The target was the Tat pathway signal sequence domain protein from Rhodobacterales.

Target sequence: MLLGQEGAAQAAPSISVEMNQIQQHEGACQLTFMLRNTLESDIATLVFETVLLTKDGAVNRLTLFDMRDVPSGTPRVRQFNVPALACVDLGQVLINGVAECSGNALDAQTCIQALQFPSRIDVEILG

Starting minibinder sequence: MDREERLERRLRILIDKAIKLLDIYDGKYGGWTIEIEEVVVDDNYLEAKITFTKDGKTYKFIVENLEPTS

Co-folded model of the target and the binder:
């Protein structure tokens, strides 16, 4: 009997915030995020401090994204209309901090340590 | 906290973050004059255009608090 000793580390509990889609609307660029919370605690309020960067890396604006609640084990899709932004001008989304992260045993620091920012598209989340 | 109080607190956070960015760009901390212009409050967002001035240099930022549309 051969036993493969693969100490595959179980993925640590995390808050995944995926840049899922951007879509040009009249008068706004719509950003779609997919959130997955695998922590033990429900997140009651999650707010990101962000900087929207142009394709050449210049600051376009400073934005708080209010993601609302993100329950443990239940994915959330959050869509935002960024007014007066052409999607073609958006290069990256910089997460500069967490303005709020509430829930049992949660605070901004705990949530920052758990964050992951995957992207399905050319616009990446930096943080 | 009612919505107005929440939005005021969030605008203050945005202004503080803008100052931090400008301090990094300028390489010197403090001394910015702040003028808040064109405040728009809608069901899904607060947006403000803010002018920061120091030693004859002027920077304008759009700052906003966005709530999800769905």
């Amino acid at each position: 009997m051969l036993l493969g000793q693969e100490g595959a580390a179980q993925a640590a509990p995390s808050i995944s915030v995926e840049m899922n889609q951007i879509q040009q609307h009249e008068g706004a660029c719509q950003l779609t995020f997919m959130l997955r919370n695998t922590l033990e605690s429900d997140i009651a309020t999650l707010v990101f401090e962000t900087v929207l960067l142009t394709k050449d890396g210049a600051v376009n604006r400073l934005t708080l994204f209010d993601m609302r609640d993100v329950p443990s084990g239940t994915p959330r899709v959050r869509q935002f209309n960024v007014p007066a932004l052409a999607c073609v001008d958006l290069g990256q989304v910089l997460i500069n901090g967490v303005a709020e992260c509430s829930g049992n045993a949660l605070d901004a620091q705990t949530c920052i340590q758990a964050l992951q920012f995957p992207s399905r598209i050319d616009v990446e989340i930096l943080g | 906290m009612d919505r107005e109080e929440r939005l005021e607190r969030r605008l203050r956070i945005l202004i503080d973050k803008a100052i931090k960015l400008l301090d990094i760009y300028d390489g010197k901390y403090g001394g910015w004059t702040i003028e808040i212009e064109e405040v728009v409050v809608d069901d899904n967002y607060l947006e403000a255009k803010i002018t920061f001035t120091k030693d004859g240099k002027t920077y304008k930022f759009i700052v906003e608090n966005l709530e999800p549309t769905s």

Nothing was measured in a lab; all structures and outcomes here are computer predictions.

## Trial 1: Asn65

Mutating the binder's asparagine 65 to glutamate was predicted to diminish binding. Either side chain lay against target Leu64 from strand 3, but in helix 1, binder Arg9 lost its salt bridge to target Glu100, and binder Arg10 let go of target Leu64 and Asp66. The added negative charge may have disturbed these arginines. The starting design remained the baseline, the best design so far and the parent of the next trial.

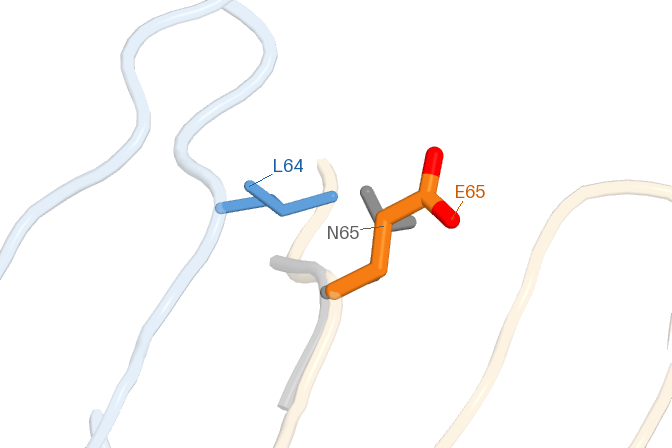
Asparagine 65 to glutamate beside target Leu64, with the old side chain gray, the new one orange and target residues blue. These views use one predicted model apiece and draw its polar contacts as dashes; the text follows the consensus of the predictions, so the two can differ.

## Trial 2: Ile62 and Glu67

Changing isoleucine 62 to proline and glutamate 67 to serine ranked far worse, and the binder could not be placed reliably. Binder Ile62 had hydrogen-bonded to the backbone of target Leu62, and binder Glu67 had formed a salt bridge with target Arg68. Proline pairs poorly in strands and serine is uncharged, so either could have contributed.

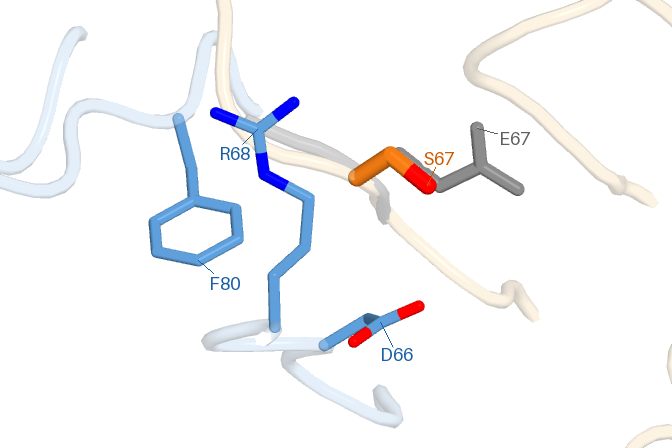
Glutamate 67 to serine, with target Asp66, Arg68 and Phe80.

## Trial 3: Pro68 and Thr69

Together, proline 68 to tyrosine and threonine 69 to glutamine were expected to hurt greatly. In the binder's tail, Pro68 had rested against target Arg68, Arg78 and Phe80, while Thr69 had hydrogen-bonded to the backbone of target Gln79. Larger side chains may not have fitted, but no dependable complex emerged to show this.

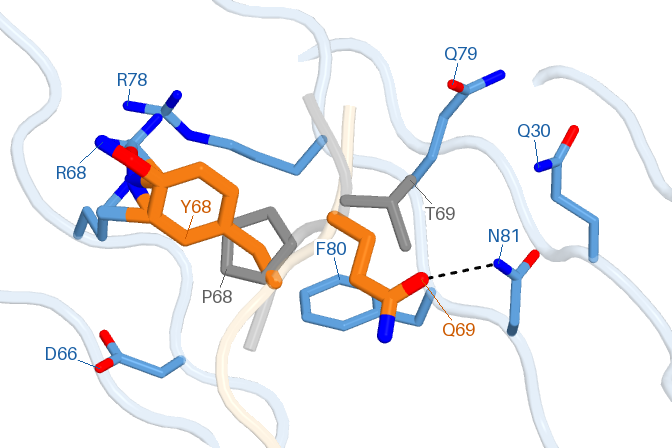
Proline 68 to tyrosine and threonine 69 to glutamine, near target Arg68, Arg78, Gln79, Phe80 and Asn81.

## Trial 4: Leu66 and Glu67

Leucine 66 to methionine with glutamate 67 to methionine was predicted to be strongly deleterious. Binder Leu66 had nestled among target Thr63, Phe65, Phe80 and Val82. The pair put a more flexible chain at that position and removed the charge facing target Arg68. The binder's placement became uncertain, and the two effects could not be separated.

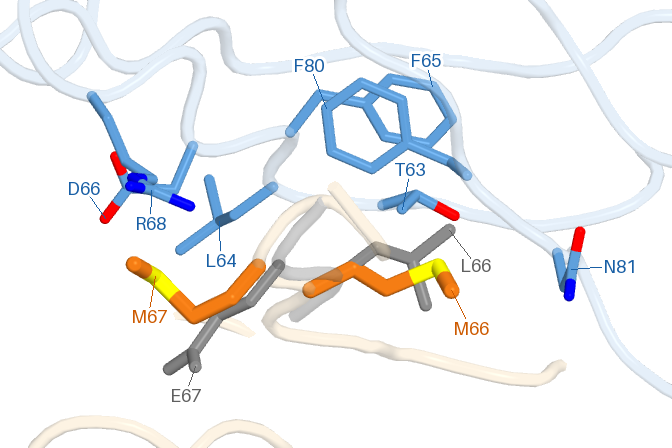
Leucine 66 and glutamate 67 each to methionine, near target Thr63, Phe65, Arg68 and Phe80.

## Trial 5: Ile13

The design ranked far worse after mutation of isoleucine 13 to threonine. From binder helix 1, isoleucine had only grazed target Glu49, Leu64 and Ala99, and threonine made no consistent contact. Binder Leu14 lost target Thr63, while binder Phe61 reached target Val59. These small shifts did not explain so large a drop, though threonine's lower helix propensity may have mattered.

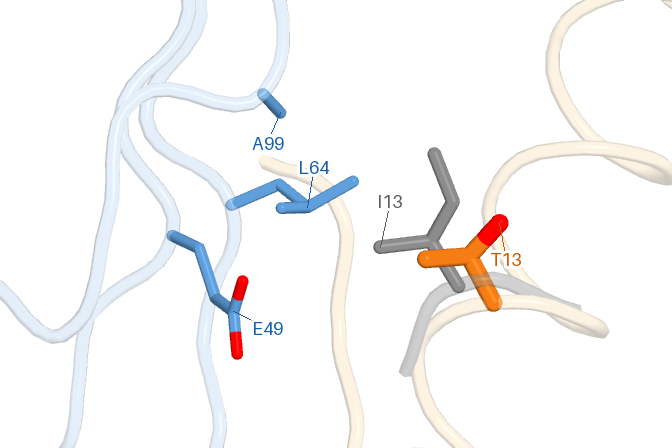
Isoleucine 13 to threonine, with target Glu49, Leu64 and Ala99.

## Trial 6: Leu14

Leucine 14 to tryptophan was predicted to diminish binding sharply. This helix residue had sat against the target strand at Leu62, Thr63 and Leu64, and the mutant had no trustworthy docking position. The indole ring was probably too bulky for that space.

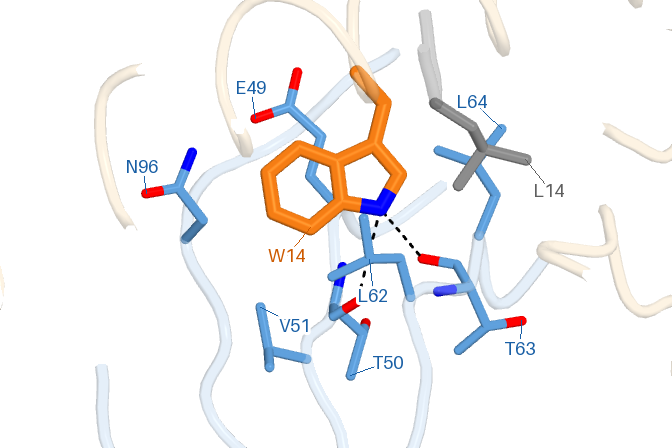
Leucine 14 to tryptophan, near target Glu49, Val51, Leu62, Thr63 and Leu64.

## Trial 7: Pro68

Changing proline 68 to arginine was expected to hurt badly, and left the binding mode unresolved. A positive charge where proline had touched target Arg68 and Arg78 would invite repulsion. Losing proline's compact, rigid ring was another possible cause, one that also fitted trial 3.

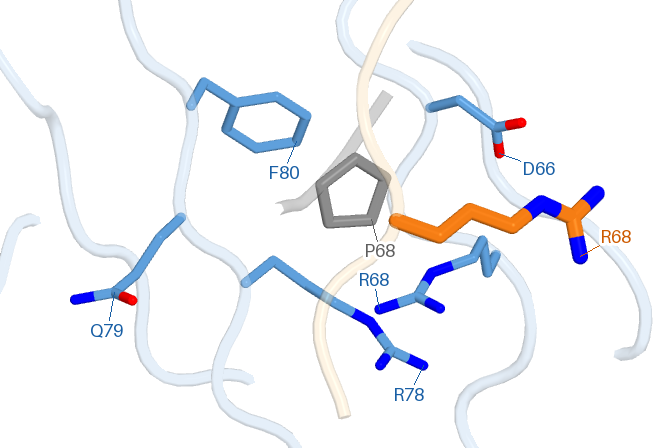
Proline 68 to arginine, near target Arg68, Arg78 and Phe80.

## Trial 8: Leu14 and Glu64

The combination of leucine 14 to lysine and glutamate 64 to arginine ranked far worse, with no reliable complex. Lysine brought charge to a position facing target Leu62 and Leu64, while arginine reversed the charge that had paired with target Arg61. Both looked unfavorable, but neither was tested alone.

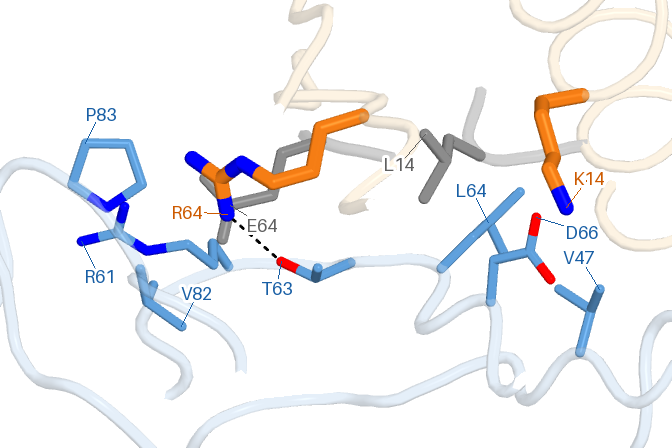
Leucine 14 to lysine and glutamate 64 to arginine, near target Arg61, Thr63, Leu64 and Pro83.

## Trial 9: Glu67

Glutamate 67 to glutamine was predicted to be highly deleterious, and the binder's position was left in doubt. Glutamine keeps roughly the same shape but cannot form the salt bridge to target Arg68. That attraction apparently outweighed any repulsion from nearby target Asp66.

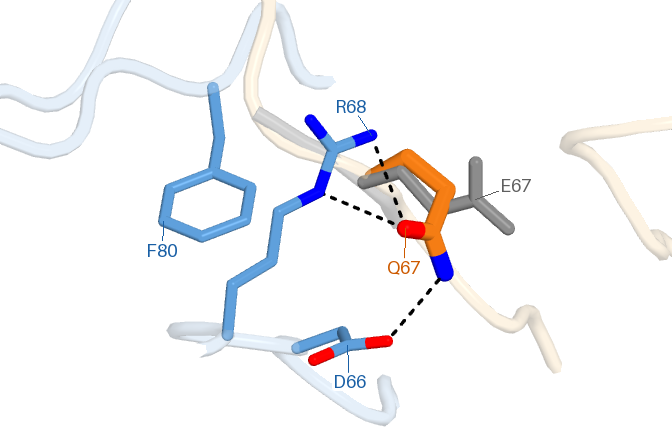
Glutamate 67 to glutamine, with target Asp66, Arg68 and Phe80.

## Trial 10: Leu66

Mutating leucine 66 to histidine was predicted to diminish binding greatly. Histidine kept the backbone bonds to target Leu64 and Asp66 and still touched target Thr63, Phe65, Phe80 and Val82, but its polar ring probably suited this largely hydrophobic patch poorly. Binder Glu67 also lost its salt bridge to target Arg68, and a new backbone bond from binder Ile62 to target Asn60 did not compensate.

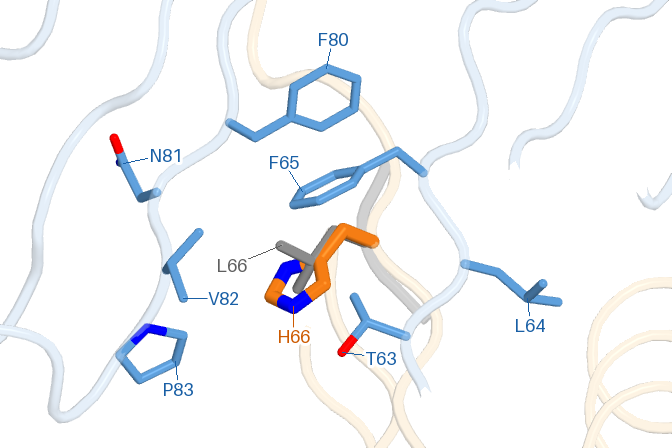
Leucine 66 to histidine, among target Thr63, Phe65, Phe80 and Val82.

## Trial 11: Arg10 and Leu21

Arginine 10 to glutamine plus leucine 21 to serine was expected to hurt severely. Binder Arg10 had formed salt bridges with target Asp66 and Glu100, and binder Leu21 had leaned on target Leu62. With both a charge and a hydrophobic side chain gone from helix 1, no convincing arrangement was found.

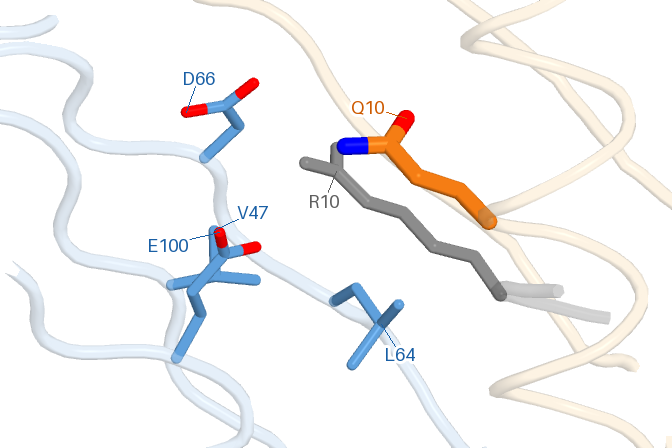
Arginine 10 to glutamine, with target Val47, Leu64, Asp66 and Glu100.

## Trial 12: Arg10

Arginine 10 to histidine ranked far worse. Histidine lay against target Val47 and Leu64 but, being shorter and mostly neutral, formed no salt bridge with target Asp66 or Glu100. Binder Arg6 paired with target Asp66 instead, apparently an inadequate substitute.

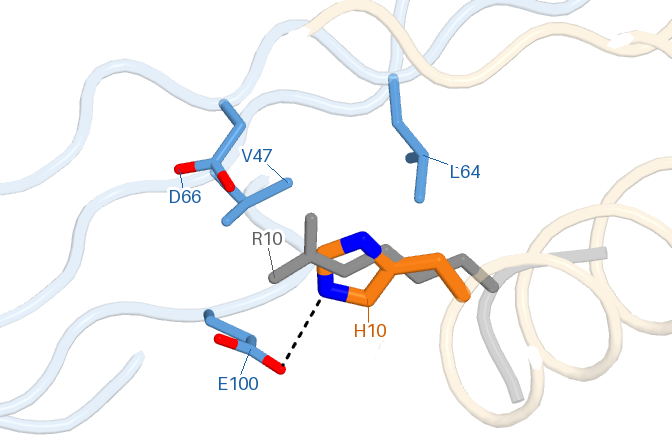
Arginine 10 to histidine, with target Val47, Leu64, Asp66 and Glu100.

## Trial 13: Leu21

Changing leucine 21 to glutamine was predicted to be very deleterious. Where leucine had pressed against target Leu62, glutamine merely brushed target Val51, Leu62 and Asn96. Binder Ile13 and Val63 gained contacts with target Ala99 and Leu62, respectively, but these seemingly could not replace a nonpolar side chain here.

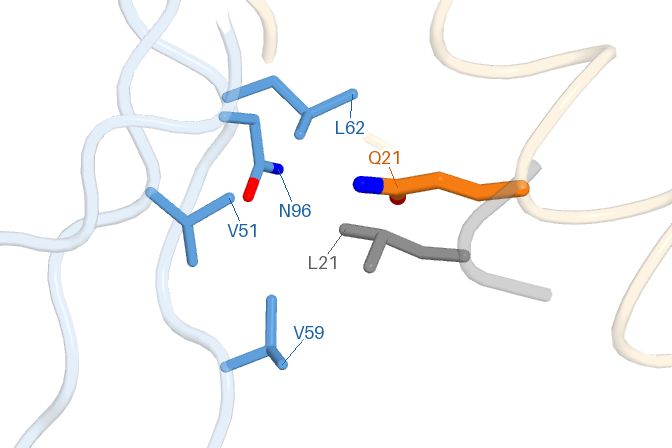
Leucine 21 to glutamine, with target Val51, Val59, Leu62 and Asn96.

## Trial 14: Arg10

Arginine 10 to lysine was expected to hurt. Lysine kept the charge but held no lasting contact with the target. Binder Arg9 also lost target Glu100, and binder Leu14 lost target Leu62 and Thr63. The penalty was milder than with histidine, suggesting that charge counted but that arginine's reach and flat guanidinium group did too.

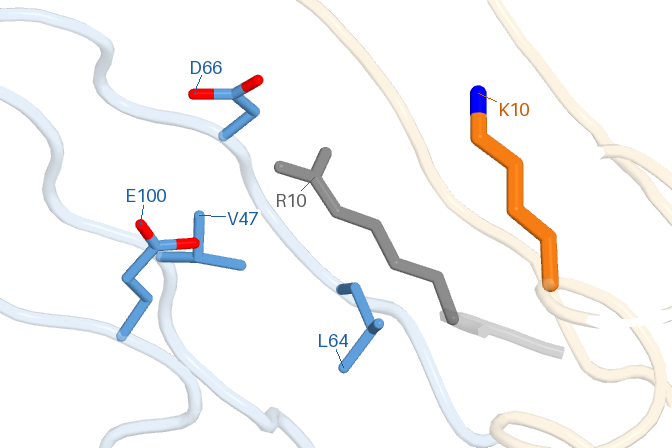
Arginine 10 to lysine, with target Val47, Leu64, Asp66 and Glu100.

## Trial 15: Arg9 and Glu67

With arginine 9 to glutamine and glutamate 67 to aspartate, the design ranked far worse and could not be docked with any certainty. The first mutation removed the charge paired with target Glu100, and the second shortened the side chain reaching target Arg68. Either might have been responsible. The starting design was still the baseline.

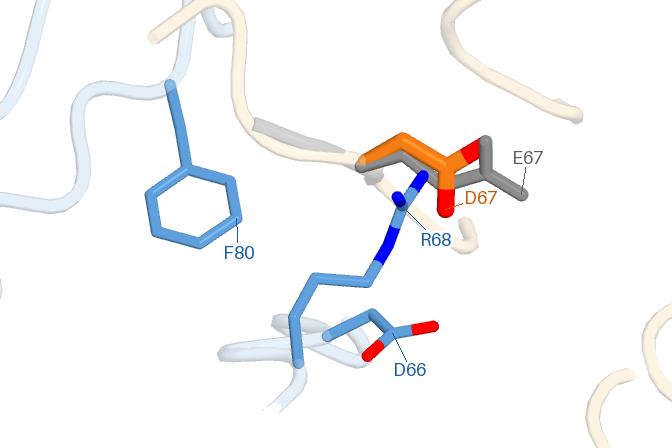
Glutamate 67 to aspartate, with target Asp66, Arg68 and Phe80.

## Trial 16: Ser70

Serine 70 to asparagine was predicted to boost binding. At the binder's C-terminus, serine had only skimmed target Val77 and Gln79. Asparagine hydrogen-bonded to the backbone of both and rested against Gln79, so its longer amide side chain probably fastened the tail. Binder Asn65 lost contact with target Leu64, and binder Glu67 no longer sat near the like charge of target Asp66. This design became the baseline.

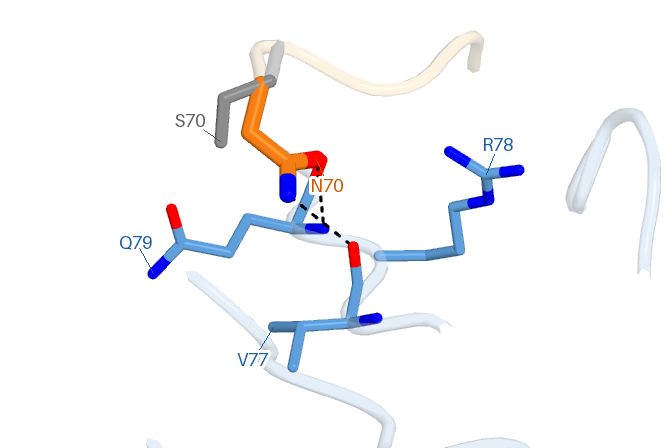
Serine 70 to asparagine, with target Val77, Arg78 and Gln79.

## Trial 17: Glu64 and Thr69

Added to that baseline, glutamate 64 to threonine and threonine 69 to asparagine were expected to help. Binder Thr64 kept the backbone bonds to target Leu62 and Leu64 but gave up glutamate's other contacts, including the salt bridge to target Arg61. Binder Asn69 kept the backbone pairing with target Gln79, lay against it and hydrogen-bonded to target Asn81. In the helix, binder Arg10 lost target Glu100 but reached Val47, and binder Ile13 settled onto target Leu64.

Threonine's preference for strands or asparagine's new hydrogen bond could explain the gain, but neither was isolated. Both mutations were carried forward.

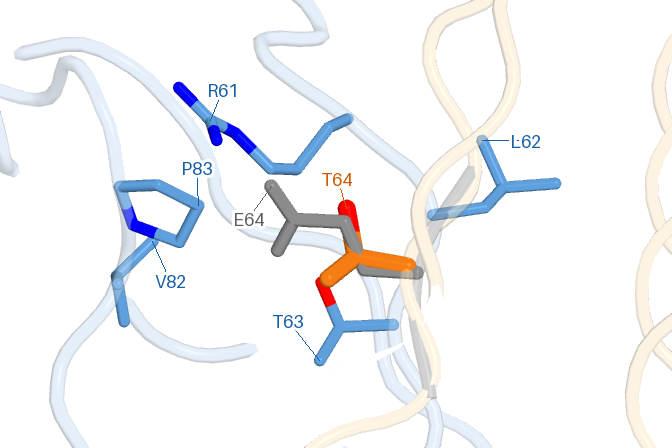
Glutamate 64 to threonine, near target Arg61, Leu62, Thr63 and Pro83.

## Trial 18: Arg10 and Leu66

Arginine 10 to serine with leucine 66 to phenylalanine was predicted to diminish binding steeply, and gave no credible bound structure. Serine could not replace the salt bridge to target Asp66, and phenylalanine may have crowded target Phe65, Phe80 and Val82. Neither was kept.

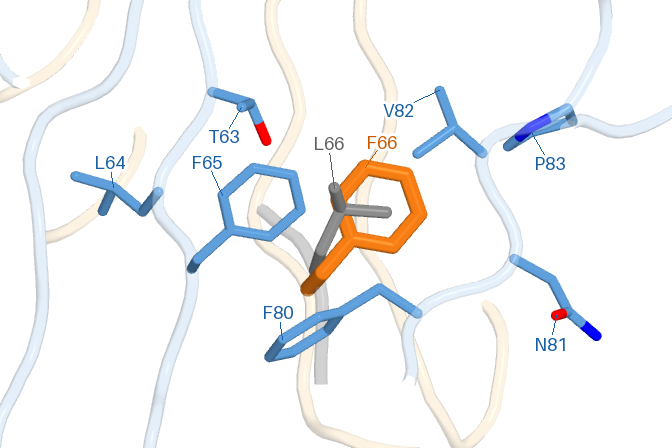
Leucine 66 to phenylalanine, among target Thr63, Phe65, Phe80 and Val82.

## Trial 19: Ile62

On its own, isoleucine 62 to proline ranked worse than the baseline and was dropped. Isoleucine had touched target Arg61 and paired with the backbone of target Leu62, whereas proline made only glancing contact with target Asn60, Arg61 and Leu62. Lacking a backbone amide hydrogen, it probably frayed the strand pairing.

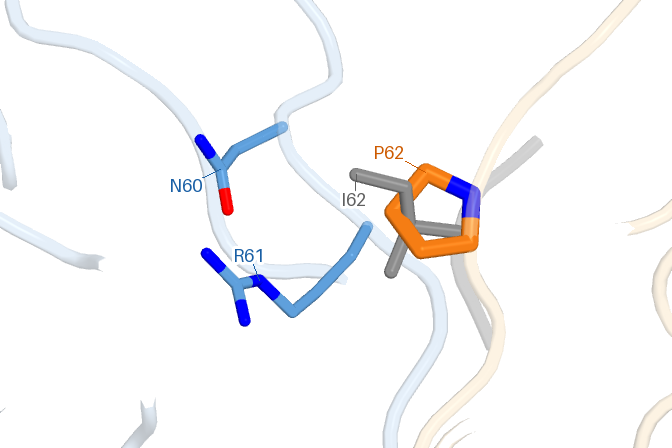
Isoleucine 62 to proline, with target Asn60 and Arg61.

## The best design

The design from trial 17 was the best overall and ranked far better than the start, with a confidently predicted interface. It carried glutamate 64 to threonine, threonine 69 to asparagine and serine 70 to asparagine.

Final sequence: MDREERLERRLRILIDKAIKLLDIYDGKYGGWTIEIEEVVVDDNYLEAKITFTKDGKTYKFIVTNLEPNN

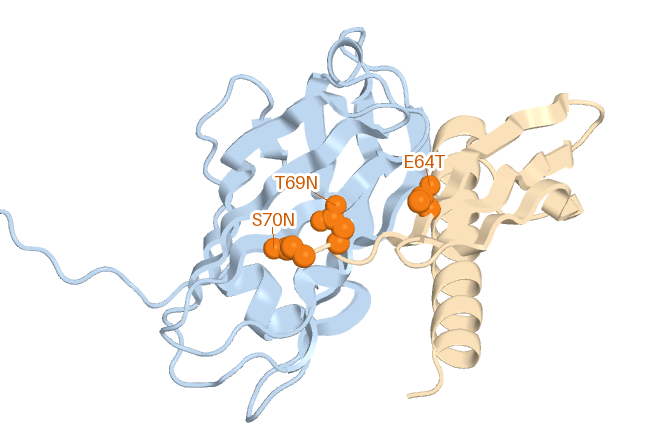
The final complex, with the target pale blue, the binder pale orange and side chains that differ from the start as orange spheres.

## What this target wants

The predictions favored a binder strand whose positions 62, 64 and 66 paired with the target backbone at Leu62, Leu64 and Asp66. Leucine was the best residue tried at binder position 66, against target Phe65, Phe80 and Val82, while position 64 did not need a charge.

On the binder's helix, they favored medium-sized aliphatic residues at 13, 14 and 21 to cover target Leu62 and Leu64, and arginine at 10 to reach target Asp66. Binder Arg9 and Lys17 added salt bridges to target Glu100 and Glu49, though neither was tested alone.

In the binder's tail, they favored glutamate at 67 for target Arg68, proline at 68 against target Arg78 and Phe80, and asparagine at 70 to bond with the backbone of target Val77 and Gln79. Binder Asn69 was supported only together with Thr64.

The predictions argued against proline in the pairing strand, polar or oversized side chains at the hydrophobic positions, and even conservative replacements of binder Arg10 or Glu67.